# Substitutions in a minibinder against an LCCL domain-containing protein

An arginine on one strand of the target, an LCCL domain-containing protein from Agaricomycetes incertae sedis, forms hydrogen bonds to the backbone at the tail of a 69-residue minibinder. Hydrophobic side chains and a glycine-rich stretch make up much of the surrounding site. All structures and binding effects here are computed predictions, however plausible, and none is measured.

Target sequence: MALPATFTTLDISGKFQQNKSLSDDMDEILSLQGVGWVIRKALKAANGSLTIKHTTDANGVEQLVIETSVGGGVAGGTEAVPLDWQERAKADGPMGPTIGKGRKIAIADVTEAYLKEGWVVDANQGGVFNIVMKSDTAKTGKSWTNEQIWGIQEIDGVKRFVRRIHFVGSKGEKINARVVFDYLGSA

Starting binder: DDEEEALLFFILLQLIIDALEKFIKNEEDPEEKELAKILLKIFKKARKKFLKKNPKAKDDFSKLLIYMT

The predicted pose of the binder on its target:
Amino acid sequence: MALPATFTTLDISGKFQQNKSLSDDMDEILSLQGVGWVIRKALKAANGSLTIKHTTDANGVEQLVIETSVGGGVAGGTEAVPLDWQERAKADGPMGPTIGKGRKIAIADVTEAYLKEGWVVDANQGGVFNIVMKSDTAKTGKSWTNEQIWGIQEIDGVKRFVRRIHFVGSKGEKINARVVFDYLGSA
Amino acid sequence: DDEEEALLFFILLQLIIDALEKFIKNEEDPEEKELAKILLKIFKKARKKFLKKNPKAKDDFSKLLIYMT
């Protein structure tokens, strides 16, 4: 489903669900990040939605508070993503120990070619969201990086929330992927 | 490992619950619908009990949904 005509990256608050037919398969990236084969198959079958609350915290730091909703009316977990470009170690999860950071940046400041493509200028007037996750090399001995840009693209004439991914594996594997979302309503 | 197995089991519970909800929504036979509703309540209760013992599984699934799907 399309974004409202007034939707911009000034406020990306909303409810979203992956459109699997418009999205690339994440299987190889997940595998290189250490997610086991059976989990990857189960995840491909799973349906979930994201609720994003794009807010400013008490210290004036912009953040994305993201809650998952899984089928059967059960709230999933919640993740806060401060947009201050500060590295934060994350607890051991399905991809092992990782380090993450996030920011808003102008499209012009995106340097990776695949991550720079396709952003609608007017809709992304608030900038785009640069979300980076990497293996915690000191704890894992791995060196993969998963760099993402989140924003608005026009896909087959329809404005959609999109993430573009540039992944670099520990052995230098380079994988680009696109995940496209349907808009489900306001947050 | 035990955490990976817990994550998988949680995802499978979600898939079963989703399938039952879809079946209930589309099923016209009232007897079949009633049986599915009973099963749905059982699996929702099992999920609740499972998550009390395995709270990390929900957080792990959320990280996959937020960053990887």

The binder's first helix lies along target Val38 to Ala46, its second approaches target Gly71 to Val74, and its third leads into the tail beside target Arg163. Every substitution is in the binder. Each mutant is made from, and compared with, the best design so far.

1. The mutant combining isoleucine 11 to asparagine, isoleucine 17 to lysine, arginine 47 to glutamine and tyrosine 67 to phenylalanine is predicted to bind worse. Lacking a hydroxyl, Phe67 in the tail loses the hydrogen bonds to target Glu79 and Lys90. Gln47 gives up one to the target Gly71 backbone, and Asn11 sets a polar group against target Ala42. Any of these could contribute.

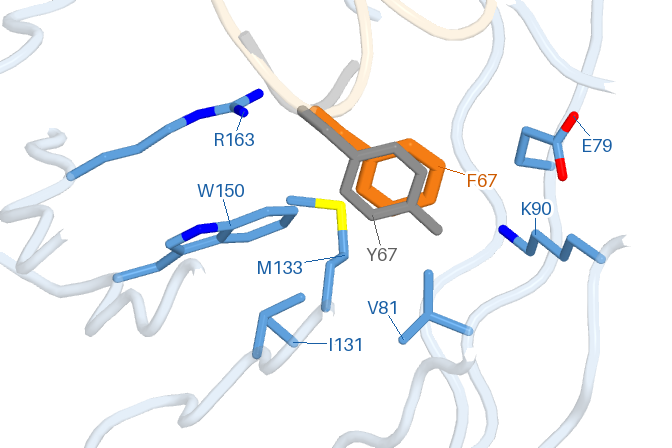
Tyrosine 67 to phenylalanine near target Glu79, Lys90 and Met133, with the old side chain gray, the new one orange and target residues blue. Each close-up shows one of several predicted models, with close polar atoms joined by dashes; only those that persist from model to model count as bonds in the text.

2. Swapping threonine 69 to methionine is predicted to make a stronger binder. This last residue still touches target Leu43, although its backbone hydrogen bond to target Arg163 drops out of this model. Binder Ile11 also reaches that leucine. The longer, nonpolar side chain plausibly suits the hydrophobic surface better, and Met69 is carried forward.

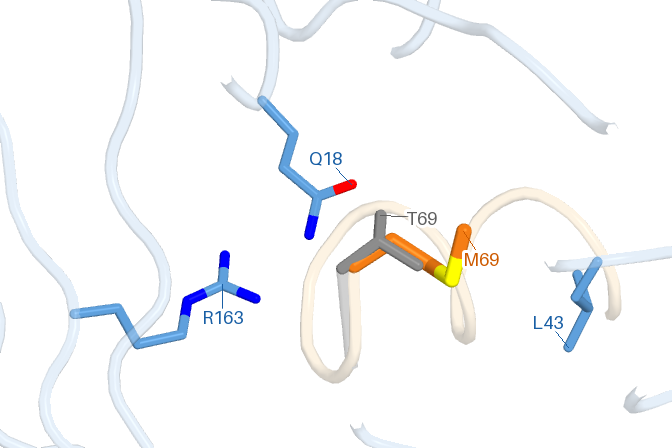
Threonine 69 to methionine, with target Gln18, Leu43 and Arg163.

3. With glutamate 21 to arginine, lysine 44 to alanine, lysine 56 to glutamine and aspartate 60 to proline, predicted binding falls far behind. The mutant cannot be placed reliably on the target, so its contacts are unknown. Previously, Lys56 bonded to the target Asp92 backbone and Asp60 rested against target Pro94. Proline may disturb the third helix, but its effect is not isolated.

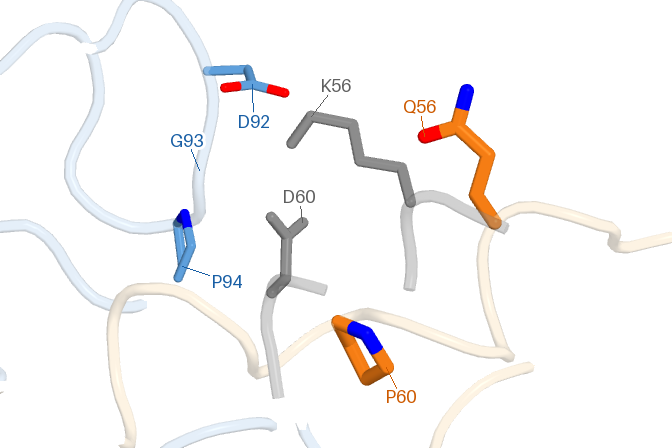
Aspartate 60 to proline and lysine 56 to glutamine, with target Asp92, Gly93 and Pro94.

4. With arginine 47 to leucine, lysine 58 to arginine, phenylalanine 61 to threonine and serine 62 to histidine, the target is expected to be engaged better. On the third helix, His62 retains serine's hydrogen bonds to target Thr68 and Gly77 and extends to bond with target Glu79, which binder Tyr67 releases. Arg58 bonds to the target Ala75 backbone, and Leu47 stays against target Val74. These polar gains may outweigh the loss of Phe61's hydrophobic contacts with target Leu43, Ala46 and Val70. All four substitutions are kept.

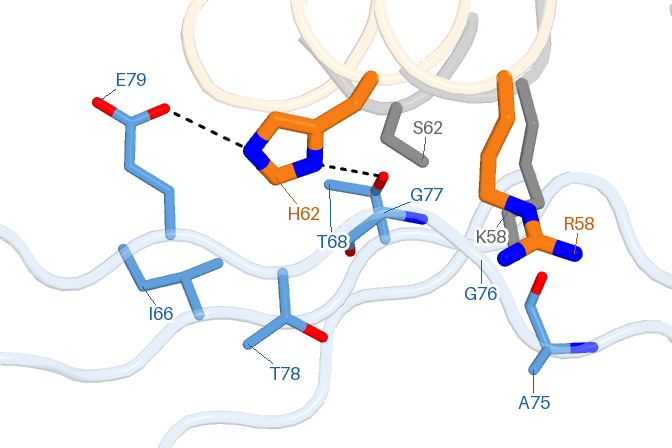
Serine 62 to histidine and lysine 58 to arginine, with target Thr68, Ala75, Gly77 and Glu79.

5. Against the best design so far, isoleucine 11 to phenylalanine, glutamate 21 to aspartate, lysine 63 to arginine and leucine 65 to phenylalanine give a far worse prediction. Lys63 bonded to the backbone of target Ala91 and Asp92, whereas Arg63 loses those bonds and brings its positive charge near target Lys90. Both phenylalanines add contacts, including with target Leu43, but these evidently do not secure a better fit.

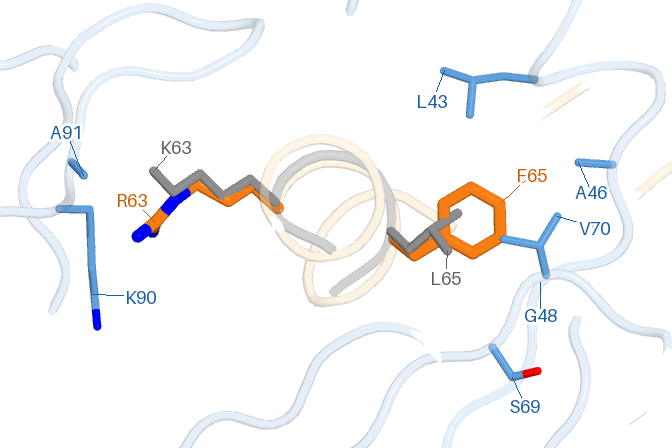
Leucine 65 to phenylalanine and lysine 63 to arginine, with target Leu43, Val70, Lys90 and Ala91.

6. Together, glutamine 14 to serine and leucine 15 to isoleucine boost predicted binding. In the first helix, Ser14 touches target Val74 as well as Val70, while Ile15 covers target Ala45 and Ala46 as leucine did. Binder Asp18 gains a hydrogen bond to the target Gly72 backbone. The smaller serine may let the helix settle against the glycine-rich stretch. Both are retained.

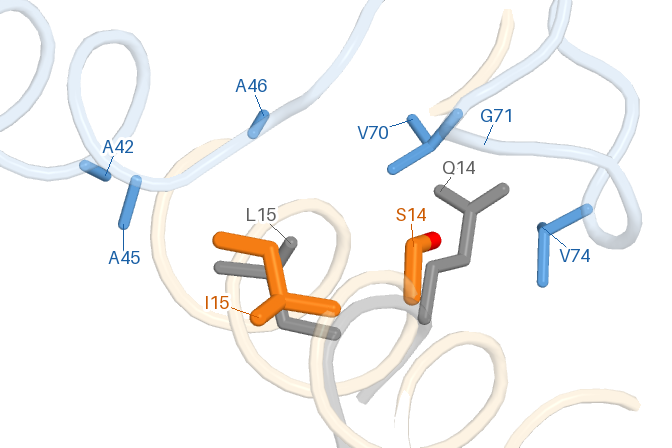
Leucine 15 to isoleucine and glutamine 14 to serine, with target Ala45, Ala46, Val70 and Val74.

7. The mutant with lysine 63 to aspartate and methionine 68 to alanine is expected to bind less well. Asp63 trades its backbone partners for a salt bridge with target Lys90, but lies near the like-charged target Glu79. Met68 spanned target Met26, Ile29, Leu30 and Gln33, while alanine reaches only Leu30, probably leaving this largely hydrophobic patch underfilled.

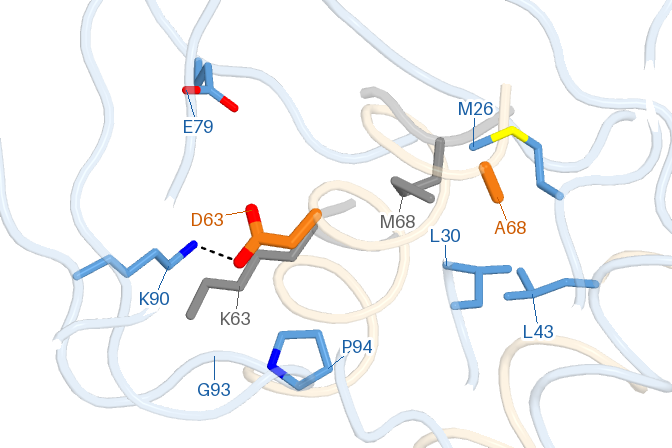
Methionine 68 to alanine and lysine 63 to aspartate, with target Met26, Leu30, Glu79 and Lys90.

8. Introducing lysine 44 to leucine and tyrosine 67 to glutamine is expected to leave a weaker binder. Leu44, on the second helix, merely grazes target Gly73. Gln67 finds hydrogen bonds to target Gln33 and Asn146, but abandons tyrosine's bond to target Lys90, its packing with Ile131 and Trp150, and its backbone bonds to Gln148 and Arg163.

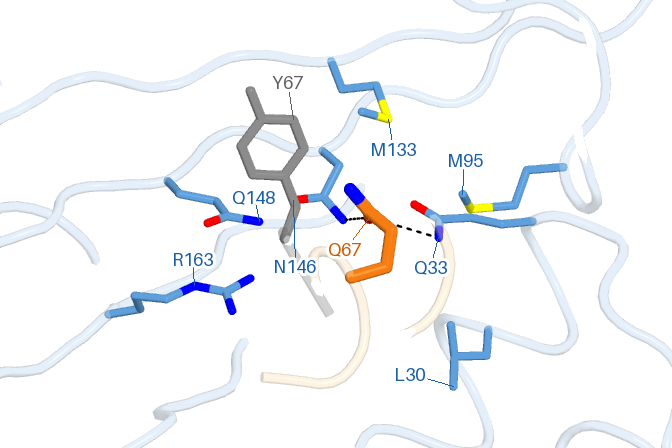
Tyrosine 67 to glutamine, with target Gln33, Met133, Asn146 and Arg163.

9. With tyrosine 67 to glutamine alone, modelled binding trails that of the best design so far. The same exchange of contacts occurs, and binder Met68 again loses target Met26. This substitution is thus enough to lower the prediction, suggesting that the new polar bonds cannot replace the ring's packing and the tail's backbone anchoring.

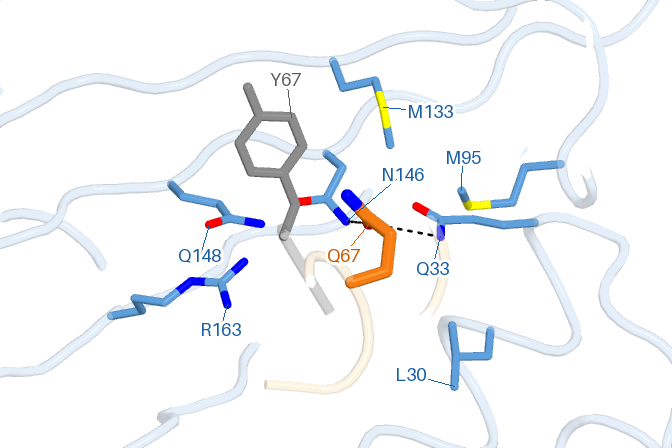
Tyrosine 67 to glutamine alone, with target Gln33, Met95, Asn146 and Gln148.

10. Given phenylalanine 10 to methionine, leucine 64 to histidine, leucine 65 to glutamine and tyrosine 67 to phenylalanine, the target is predicted to be engaged far worse. No dependable bound arrangement emerges. Leu64 had nestled among target Val35, Leu43 and Pro94, where a polar ring may fit poorly, and Leu65 lay along target Thr68 and Ser69. The cause remains unresolved.

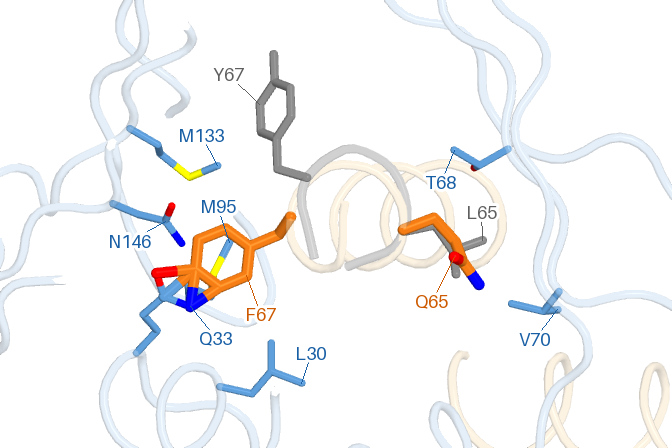
Tyrosine 67 to phenylalanine and leucine 65 to glutamine, with target Thr68, Val70, Met95 and Met133.

11. Combining leucine 12 to tyrosine, aspartate 18 to leucine, aspartate 60 to glycine and tyrosine 67 to phenylalanine yields a far poorer prediction. Phe67 preserves the ring packing and backbone bonds but cannot hydrogen-bond to target Lys90. Leu18 forfeits the bond to target Gly72, and Tyr12 leans on target Ala42. Gly60 nearly loses target Pro94 and may loosen the third helix.

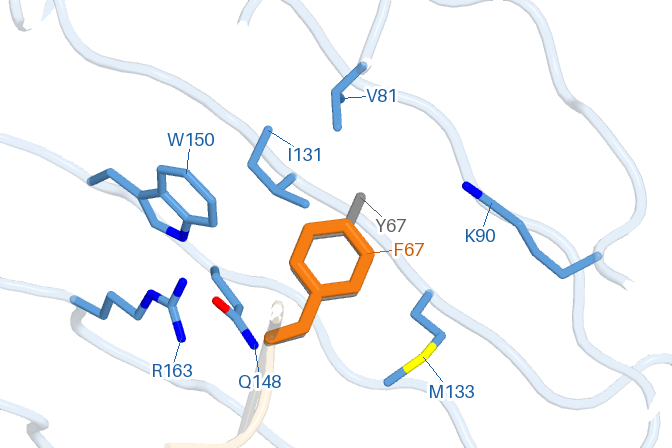
Tyrosine 67 to phenylalanine, with target Lys90, Ile131, Met133 and Trp150.

12. In this binder, histidine 62 to leucine, leucine 64 to valine, isoleucine 66 to leucine and tyrosine 67 to isoleucine sharply reduce computed binding. Leu62 lacks histidine's hydrogen bonds, and Leu66 loses target Ile66 and Glu79, though Val64 keeps its partners. Ile67 shifts toward target Leu30 and Gln33, while binder Met68 loses most of its patch. Hydrophobicity alone appears insufficient along this segment.

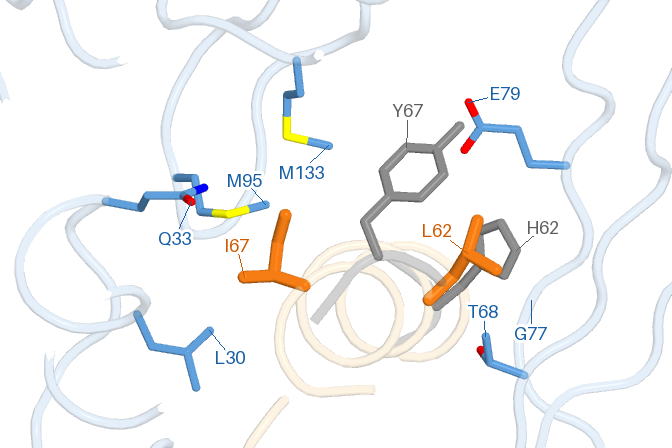
Tyrosine 67 to isoleucine and histidine 62 to leucine, with target Leu30, Gln33, Thr68 and Glu79.

13. The isoleucine 11 to valine and leucine 47 to methionine mutant is predicted to bind more weakly. Val11 still meets target Ala42, but Met47 only brushes target Val74. In the tail, Tyr67 loses its backbone bond to target Arg163. The small local changes do not clearly explain the result.

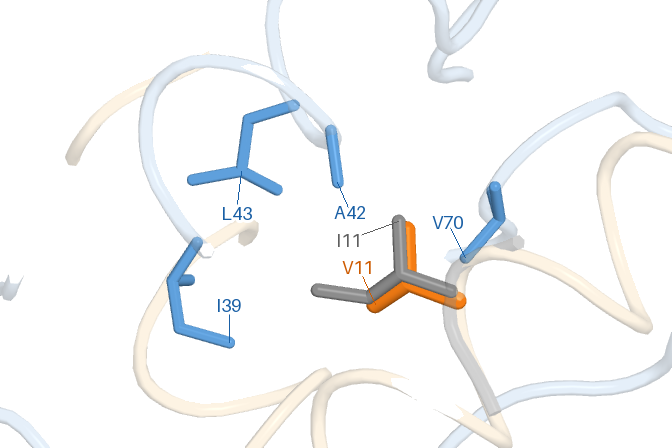
Isoleucine 11 to valine, with target Ile39, Ala42, Leu43 and Val70.

14. Swapping phenylalanine 10 to tyrosine and lysine 63 to aspartate is predicted to give an about equally good binder, so the best design so far stands. Tyr10 makes only light contact around target Val74. Asp63 again pairs with target Lys90, and binder Lys56 pairs with target Asp92. Since aspartate is tolerated here, shortening Met68 is the likelier cause of the decline in mutant 7.

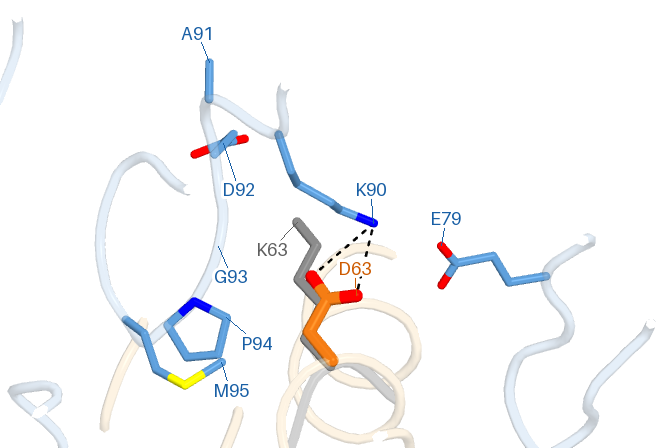
Lysine 63 to aspartate, with target Glu79, Lys90, Asp92 and Pro94.

15. With tyrosine 67 to histidine, predicted binding falls short of the best design so far. His67 bonds to target Gln33 and touches Met95, Met133 and Trp144. Like glutamine, it loses target Lys90, Ile131, Trp150 and the backbone bonds, so a smaller polar ring seems unable to hold tyrosine's place.

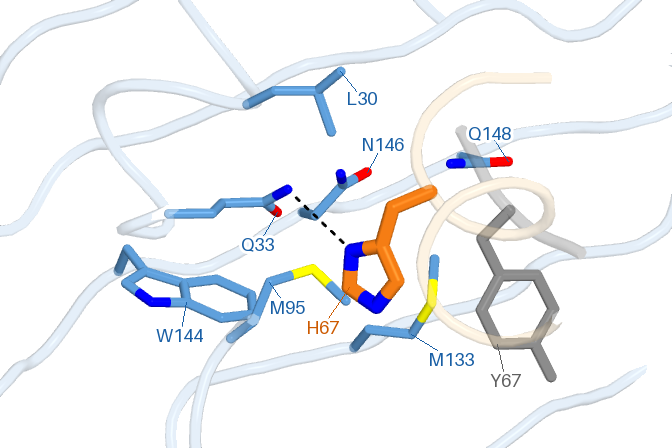
Tyrosine 67 to histidine, with target Gln33, Met95, Met133 and Trp144.

16. With leucine 8 to phenylalanine, isoleucine 17 to phenylalanine, arginine 58 to lysine and leucine 64 to alanine, modelled engagement is much worse. Ala64 retains target Leu43 but loses Val35 and Pro94, possibly leaving a cavity. Phe8 exchanges target Ile39 for Ala42, and Lys58 stays on target Gly76. Phe17 reaches target Gly72, whose bond to binder Asp18 disappears.

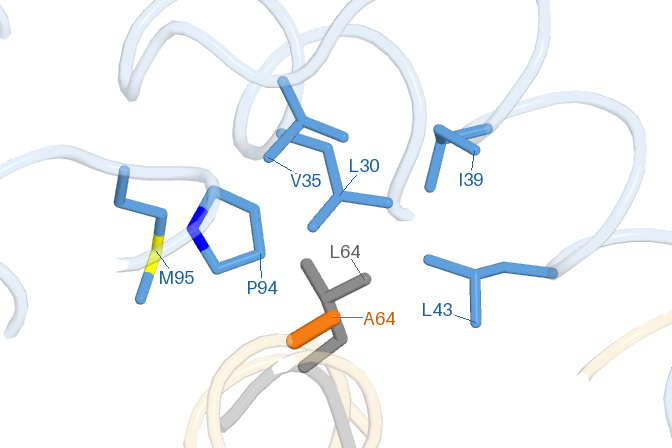
Leucine 64 to alanine, with target Val35, Leu43 and Pro94.

17. For tyrosine 67 to methionine, the prediction is weaker binding. Met67 lies against target Met95, Met133 and Asn146, without tyrosine's hydrogen bonds or its reach to target Ile131 and Trp150. A flexible nonpolar chain apparently cannot reproduce the fit of the hydroxyl-bearing ring.

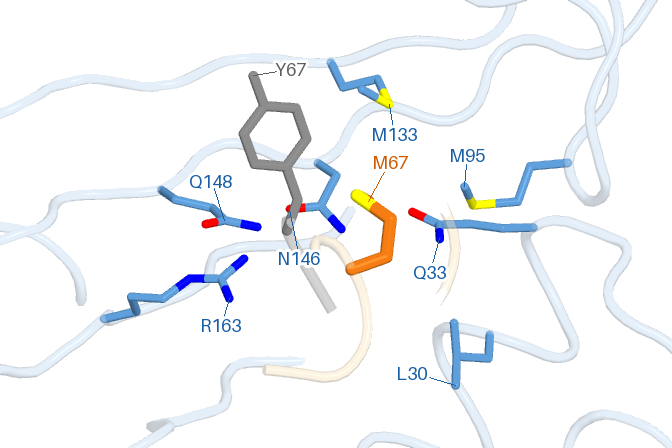
Tyrosine 67 to methionine, with target Met95, Met133 and Asn146.

The best design overall is mutant 6, which carries Ser14, Ile15, Leu47, Arg58, Thr61, His62 and Met69. It is predicted to bind far better than the starting design, with a confidently modelled interface.

Final binder: DDEEEALLFFILLSIIIDALEKFIKNEEDPEEKELAKILLKIFKKALKKFLKKNPKARDDTHKLLIYMM

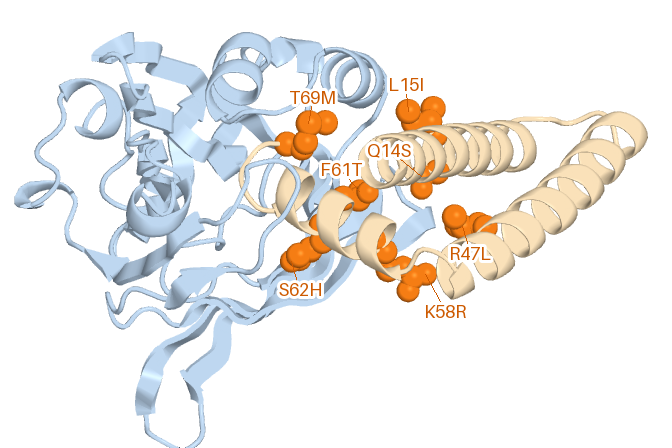
The final complex, with the target pale blue, the binder pale orange and side chains that differ from the start as orange spheres.

The predictions favor a binder anchored by its third helix and tail. Single substitutions give the clearest evidence: methionine is preferred to threonine at position 69, beside target Leu43, and tyrosine to glutamine, histidine or methionine at 67. That tyrosine packs with target Ile131, Met133 and Trp150 and bonds to Lys90, while its backbone engages Gln148 and Arg163.

Combined substitutions suggest, less firmly, a long hydrophobic side chain at 68, leucine at 64 and a hydrogen-bonding histidine at 62, facing target Thr68 and Glu79. On the first helix, the favored design has aliphatic residues against target Val38 to Ala46, a small residue at 14 and aspartate at 18 for the target Gly72 backbone. Position 63 appears to accept lysine or aspartate. The predictions argue against replacing Tyr67 and, tentatively, against shortening positions 64 or 68, placing arginine near target Lys90, or putting proline or glycine at position 60.